# A nanobody against a putative pterin-4-alpha-carbinolamine dehydratase

A small alanine, in a helix near the target's C terminus, lay at the centre of the modelled site, ringed by nanobody side chains. The target was a putative pterin-4-alpha-carbinolamine dehydratase from Phycisphaerae, possibly one domain of a larger protein. Every structure and outcome here was computed, and none was measured at the bench.

Target sequence: MANKLSSDEINTKMSRIPHWSRSGDLIERTFVFPDFIASMRFVNQISIEAERTQHHPDILVKYNKVTLGYSTHDAGGLTFKDFDGAIAADAACGI

Starting nanobody: QVQLQESGGGLVQAGGSLRLSCAASGITYDNYFMAWYRQTPGKQRERIAIIFSDGNTNYVDSVKGRFTISRDDAKNTMYLQMNSLIPEDTAVYYCNLYLFGKEGSEEFWGRGTQVTVSS

Structure prediction before any mutation:
Amino acid sequence: MANKLSSDEINTKMSRIPHWSRSGDLIERTFVFPDFIASMRFVNQISIEAERTQHHPDILVKYNKVTLGYSTHDAGGLTFKDFDGAIAADAACGI
Amino acid sequence: QVQLQESGGGLVQAGGSLRLSCAASGITYDNYFMAWYRQTPGKQRERIAIIFSDGNTNYVDSVKGRFTISRDDAKNTMYLQMNSLIPEDTAVYYCNLYLFGKEGSEEFWGRGTQVTVSS
Repeated sequence: MANKLSSDEINTKMSRIPHWSRSGDLIERTFVFPDFIASMRFVNQISIEAERTQHHPDILVKYNKVTLGYSTHDAGGLTFKDFDGAIAADAACGI
Repeated sequence: QVQLQESGGGLVQAGGSLRLSCAASGITYDNYFMAWYRQTPGKQRERIAIIFSDGNTNYVDSVKGRFTISRDDAKNTMYLQMNSLIPEDTAVYYCNLYLFGKEGSEEFWGRGTQVTVSS
């Protein structure tokens, strides 16, 4: 069971994911791809990682743009799983 | 305890090739990725190639088509085949492992191996 992170822990973890933004208990990033097929390949990789960790993002696909949002609703705040999701997503997109 | 040990660095002329190895020990589950990073003096460490435990790979544009990351599961060893080297590839290369644990994630680093590409 993942525990809610402290503000200091969140600040440290945000520095590892500089392309992500935080809004309260949500971290988000929009990824841009050459076309729809590339977007869907990315979404498929994210689904594999989400199932392995049992921690799933919100996924919004608008053609060649994919917005991922991670939060941990039942912890009442961000947890290490949200940041692991962001790290895996950044790795999956090639950076 | 996970331990990572790099090898294969050295001096090579531009246009040449090197193969880096990273021997890993102590990995206890299969939810992870491994990566190669490189760092030049005065710059931040850059991730250049990634391999997930399912074999999926990604590269930064500057090495795509020239570098190939791979893994030998039987030996718990990751490789970076570096072809068509240019002086801009000169850096310390680090092996990295990110484990996605149920109770918390852990990140491990090798000590680095110098690659120097002369013109």

Numbering runs sequentially along each chain, without an antibody scheme, and residues belong to the nanobody unless marked as the target's. The central alanine was target Ala91. Each trial changed the working design, meaning the best so far, and was compared with it.

## The aromatic contacts and their neighbours

Trial 1 combined Phe52→Tyr in CDR2 with Gly101→His in CDR3, giving a much poorer predicted binder. Phe52 had rested against target Glu49, Ala91 and Ala92, while Gly101 grazed target Phe80. The variant could not be placed reliably, so its contacts were unknown. Either the added hydroxyl or the histidine ring may have lacked room.

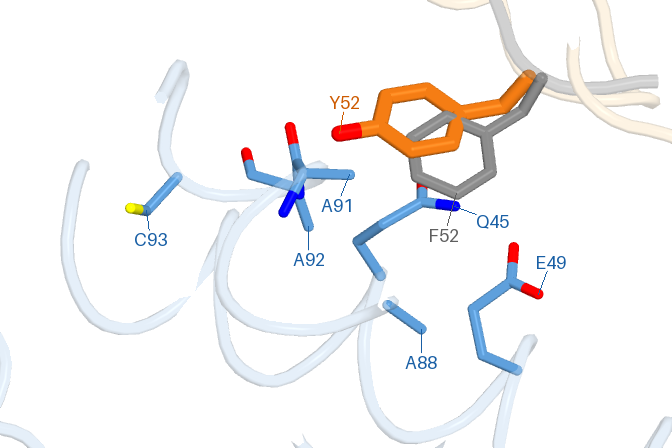
Phe52→Tyr laid onto the earlier pose near target Glu49, Ala91 and Ala92, with the old side chain gray, the new one orange and target residues blue. Each close-up shows one of several predicted models, with close polar atoms joined by dashes; only those that persist from model to model count as bonds in the text.

In trial 2, Phe33→Asn and Ser105→Thr were predicted to weaken binding greatly. Phe33, in CDR1, had covered target Ile87 and Ala91, and Ser105, in CDR3, had hydrogen-bonded to target Asp84. No dependable complex emerged. A small amide is a poor substitute for a ring on a nonpolar surface, though threonine's extra methyl group may also have mattered.

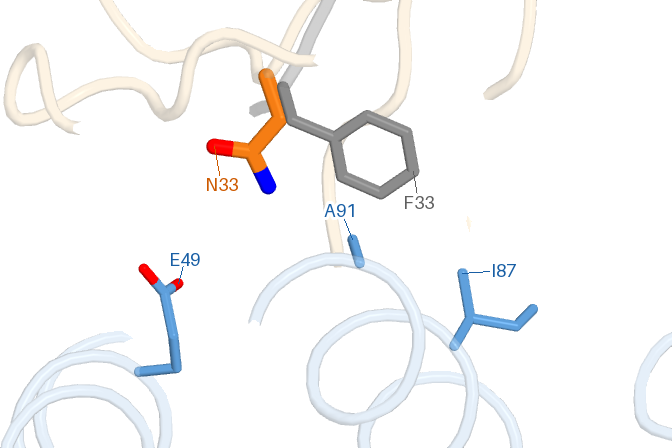
Phe33→Asn laid onto the earlier pose beside target Glu49, Ile87 and Ala91.

Trial 3 paired Tyr59→Arg with Phe100→Val, and predicted binding fell steeply. Tyr59, in CDR2, had only skimmed target Gly94, whereas the CDR3 ring of Phe100 lay against target Asp84 and Ala88. With the variant's position uncertain, valine's shorter reach was a plausible but unproven cause.

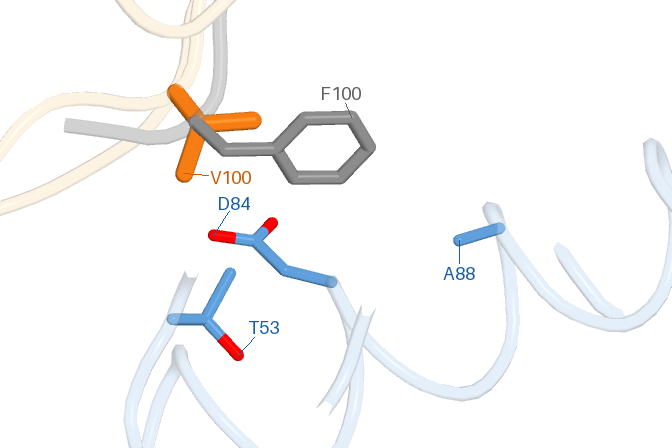
Phe100→Val with target Thr53, Asp84 and Ala88.

Ile50→Pro and Tyr98→Asn, in trial 4, also made a far poorer predicted binder. Ile50, in CDR2, had contacted target Ala91 and Ile95. Tyr98, in CDR3, had hydrogen-bonded to target Asp84 and leaned on target Ile87. The model found no convincing arrangement, perhaps because proline distorted the backbone or asparagine was too short.

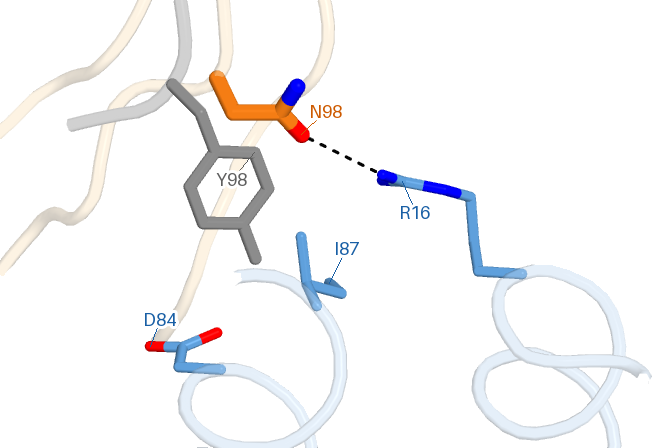
Tyr98→Asn with target Arg16, Asp84 and Ile87.

## The polar edge at target Gln45 and Arg52

Trial 5 introduced Ser53→Gly and Asp54→Ala in CDR2, which were predicted to weaken binding sharply. Ser53 had hydrogen-bonded to target Arg52. Asp54 had lain against that arginine, but also near the like charge of target Glu49. The variant's placement was unreliable, and losing the serine hydroxyl may have outweighed any relief from repulsion.

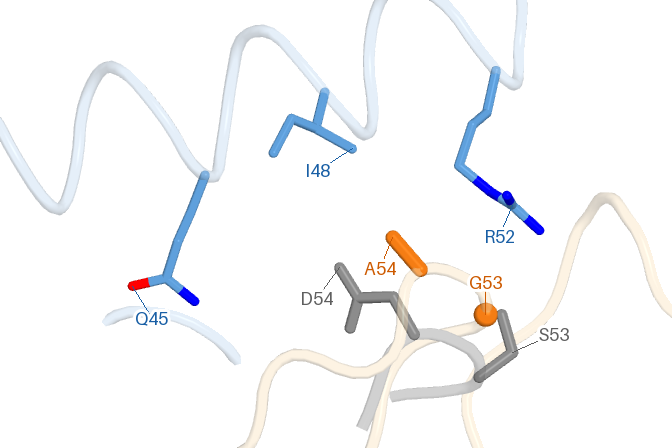
Ser53→Gly and Asp54→Ala with target Gln45, Ile48 and Arg52.

Trial 6 made Asn31→Gln and Tyr59→Phe, and the result was a much poorer predicted binder. Asn31, in CDR1, had sat against target Arg52, and Tyr59 had made only glancing contact with target Gly94. Both changes were conservative, yet no trustworthy complex formed in the model. The old contacts did not explain so large a loss.

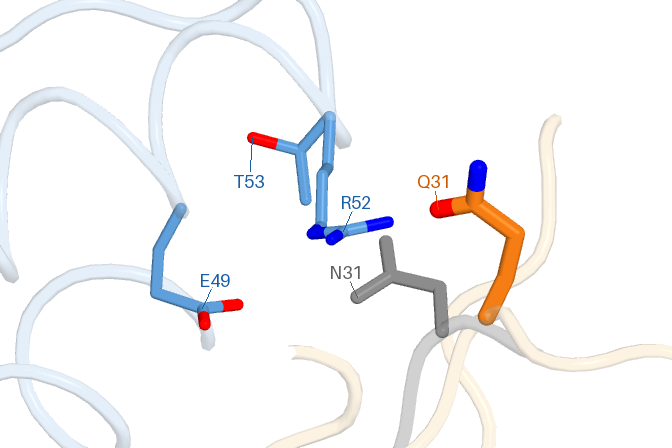
Asn31→Gln with target Glu49, Arg52 and Thr53.

In trial 7, Asp54→Gly and Asn56→Gly were predicted to strengthen binding, and the pair entered the working design. Gly54 only brushed target Arg52, and Gly56 gave up the asparagine's hydrogen bond and close contact with target Gln45. In exchange, the backbone of Asp30 bonded to target Arg52 and Phe52 reached target Ala88.

Removing the acid near target Glu49 may have helped, as may the backbone freedom of glycine, but neither change was tested alone. Trial 5 had removed the same acid, whereas this variant kept Ser53.

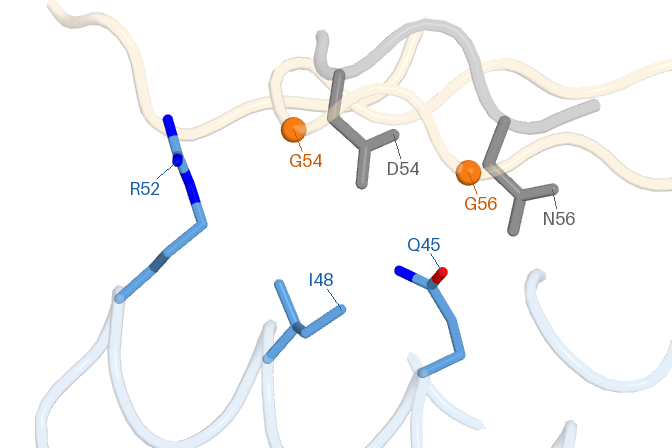
Asp54→Gly and Asn56→Gly with target Gln45, Ile48 and Arg52.

## CDR1 and CDR2 along the helices

Trial 8 tested Phe52→Thr alone, which gave a poorer predicted binder. The ring had spanned target Gln45, Glu49, Ala88, Ala91 and Ala92, but threonine made only faint contact with target Glu49 and Ala91. Phe33 shifted from target Ile87 toward target Glu49 and Ala88, and framework Arg47 lost its contact with target Ala91. Alanines leave shallow spaces on a helix surface, which a broad ring probably filled better than a short, branched side chain.

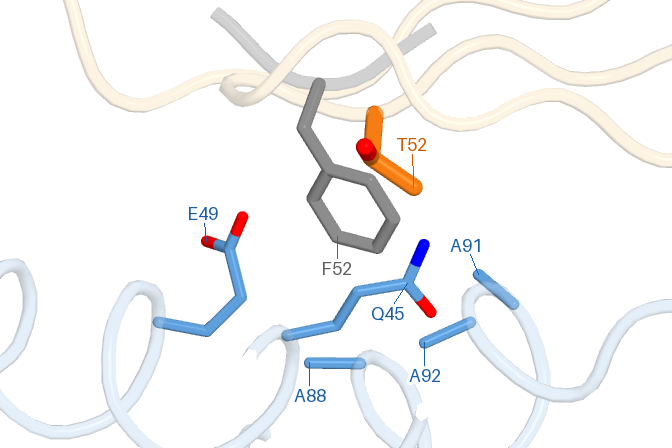
Phe52→Thr with target Gln45, Glu49, Ala88, Ala91 and Ala92.

The single change in trial 9, Asn31→Arg, was predicted to weaken binding greatly. Asparagine had by then been lightly touching target Glu49, Arg52 and Thr53, while arginine pressed against target Arg52. Closer contact therefore did not mean better contact. Two neighbouring positive charges may have repelled each other, and extra length, shared by the glutamine of trial 6, may also have been unwelcome.

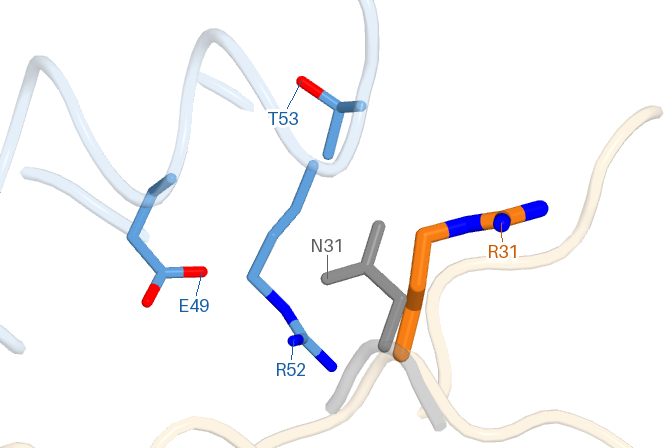
Asn31→Arg with target Glu49, Arg52 and Thr53.

Trial 10 brought together Phe52→Ile and Tyr59→Trp, producing a far poorer predicted binder. Isoleucine kept only a trace of the ring's contacts, at target Glu49 and Ala91, and Trp59 found no lasting partner. Phe33 moved off target Ile87 as it had in trial 8. This suggested that position 52 needed shape as well as hydrophobicity, although the tryptophan may have added to the loss.

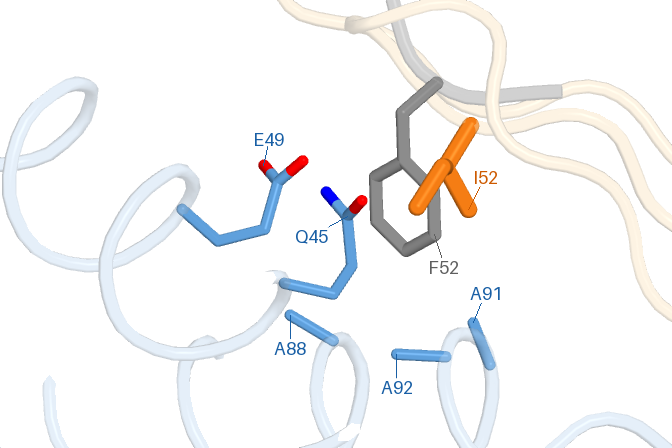
Phe52→Ile with target Gln45, Glu49, Ala88, Ala91 and Ala92.

With Gly56→Phe, trial 11 yielded a better predicted binder, which became the working design. Glycine had scarcely reached target Gln45, but the ring lay against target Arg41, Gln45 and Ala92. The backbone of neighbouring Thr57 also gained a hydrogen bond to target Arg41. Long polar side chains offer methylene groups and flat ends for a ring to rest on, which probably explained the gain.

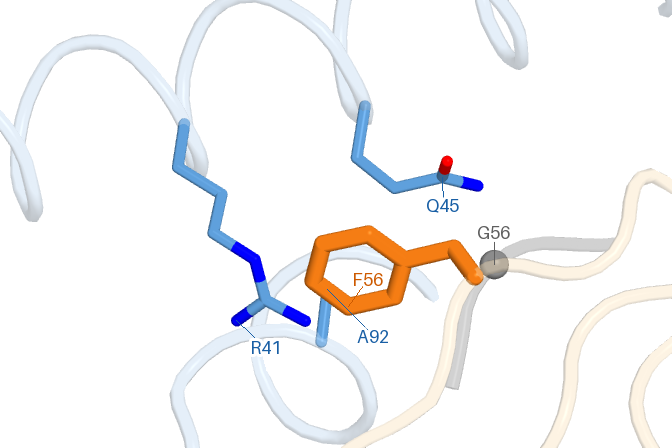
Gly56→Phe with target Arg41, Gln45 and Ala92.

## CDR3 and the surface around target Ile87

In trial 12, Phe100→Ser and Gly104→Ile were predicted to weaken binding severely. Serine lost the ring's contact with target Ala88 and just grazed target Asp84. Isoleucine, like the glycine before it, only skimmed target Phe80. Phe33 gained contact with target Ala88, but Asp30 lost its bond to target Arg52. The bulk added at position 104 apparently did nothing to replace the ring.

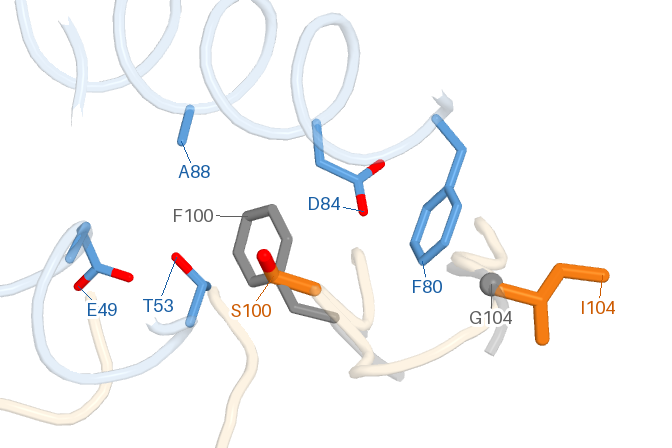
Phe100→Ser and Gly104→Ile with target Phe80, Asp84 and Ala88.

Trial 13 made only Glu107→Asp and gave a poorer predicted binder. Both acids formed a salt bridge from CDR3 to target Arg16, so the contacts did not explain the difference. The shorter side chain may have made the bridge less comfortably.

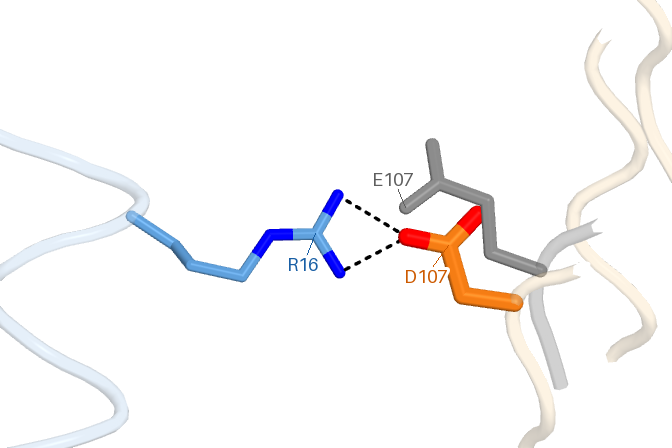
Glu107→Asp with target Arg16.

Phe33→Tyr and Gly104→Asn followed in trial 14, with a large drop in predicted binding. Tyrosine held target Ile87 and Ala91 only loosely, and Asn104 lost even the slight touch on target Phe80. Contacts also vanished between Asn31 and target Arg52, Phe52 and target Gln45, and Phe56 and target Arg41. A hydroxyl at this nonpolar spot may have displaced the binder, or the CDR3 loop may have needed its glycine.

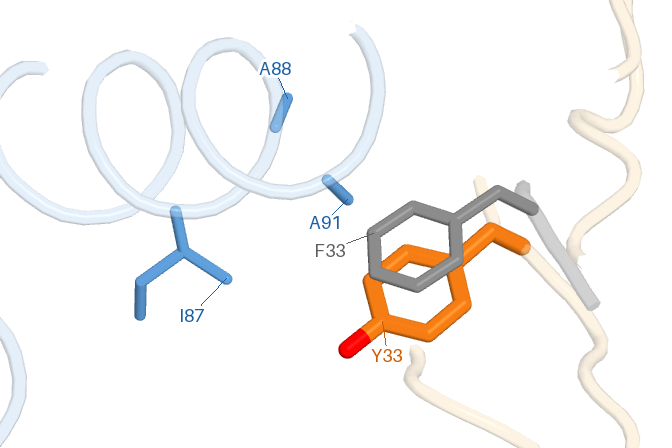
Phe33→Tyr with target Ile87, Ala88 and Ala91.

Trial 15 combined Tyr98→Gln with Phe100→Arg, making a much poorer predicted binder. Glutamine lost the hydrogen bond to target Asp84 and only brushed target Arg16 and Ile87. Arg100 left the ring's site for target Thr53 and a salt bridge with target Glu49, close to the like charge of target Arg52. The Ser105 backbone gained a bond to target Asp84, while Asp30 and Glu107 lost their links to target Arg52 and Arg16, respectively. The new salt bridge apparently could not repay these losses.

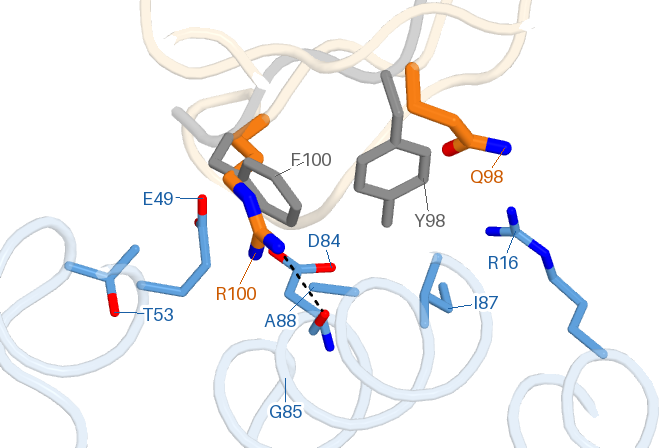
Tyr98→Gln and Phe100→Arg with target Arg16, Glu49, Thr53, Asp84, Ile87 and Ala88.

In trial 16, Phe52→Ile and Phe100→Gly were predicted to weaken binding greatly. They removed both rings that had met target Ala88, and the model could no longer settle on a complex. Too little of the central surface was probably left covered.

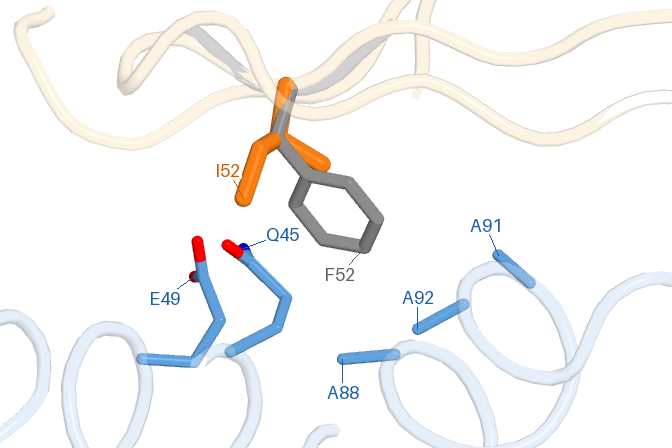
Phe52→Ile laid onto the earlier pose near target Gln45, Glu49, Ala88, Ala91 and Ala92.

Trial 17 paired Ile50→Val with Tyr98→Arg, and this better predicted binder became the working design. Valine kept the contact with target Ala91. Arginine lay along target Ile87, as tyrosine had, but lacked its hydrogen bond to target Asp84. The Ser105 backbone gained a bond to that aspartate, while Phe52 lost contact with target Gln45 and Glu107 lost its salt bridge to target Arg16.

Arginine's long stem may have covered the isoleucine better than asparagine or glutamine could. The contacts did not fully explain the gain, however, and it could not be assigned to either change alone.

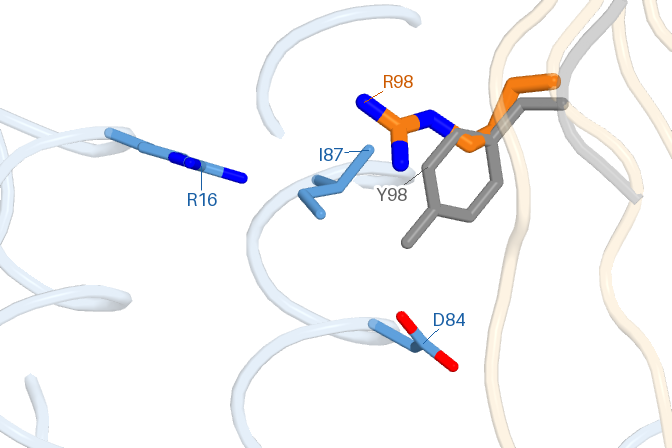
Tyr98→Arg with target Arg16, Asp84 and Ile87.

## The assembled interface

The design from trial 17 was the best overall, carrying Ile50→Val, Asp54→Gly, Asn56→Phe (by way of glycine) and Tyr98→Arg. It was a far better predicted binder than the starting nanobody, with a confidently modelled interface.

Final nanobody: QVQLQESGGGLVQAGGSLRLSCAASGITYDNYFMAWYRQTPGKQRERIAVIFSGGFTNYVDSVKGRFTISRDDAKNTMYLQMNSLIPEDTAVYYCNLRLFGKEGSEEFWGRGTQVTVSS

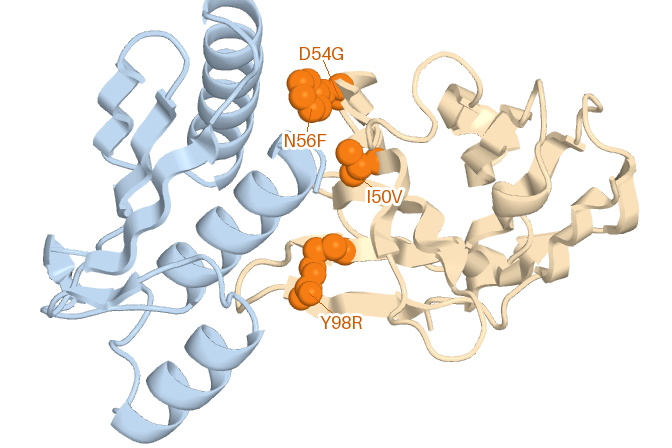
The final complex, with the target pale blue, the nanobody pale orange and the side chains that differ from the start as orange spheres.

## What this target wants from a binder

The predictions favored broad nonpolar cover over target Ile87, Ala88, Ala91 and Ala92, supplied by phenylalanines at 33, 52, 56 and 100. The evidence was most direct at 52 and 56, each changed on its own, since 33 and 100 were only changed alongside other positions. The favored design also placed a small aliphatic residue at 50 against target Ala91 and a long side chain at 98 along target Ile87.

Around this core, it kept small polar residues: Asn31 and Ser53 at target Arg52, Asn58 at the backbone of target Ala92, and Ser105 at target Asp84. Arg47 bonded to the backbone of target Asp90, and the Thr57 backbone to target Arg41. Glycine suited position 54, near target Glu49. Glutamate was preferred to aspartate at 107, although its salt bridge was absent from the final model.

The predictions argued against shrinking the central rings or placing arginine at 31, beside target Arg52. More tentatively, because the changes came in pairs, they disfavored adding hydroxyls to the rings at 33 and 52, putting proline at 50, removing the Ser53 hydroxyl, or replacing Tyr59, Gly101 or Gly104.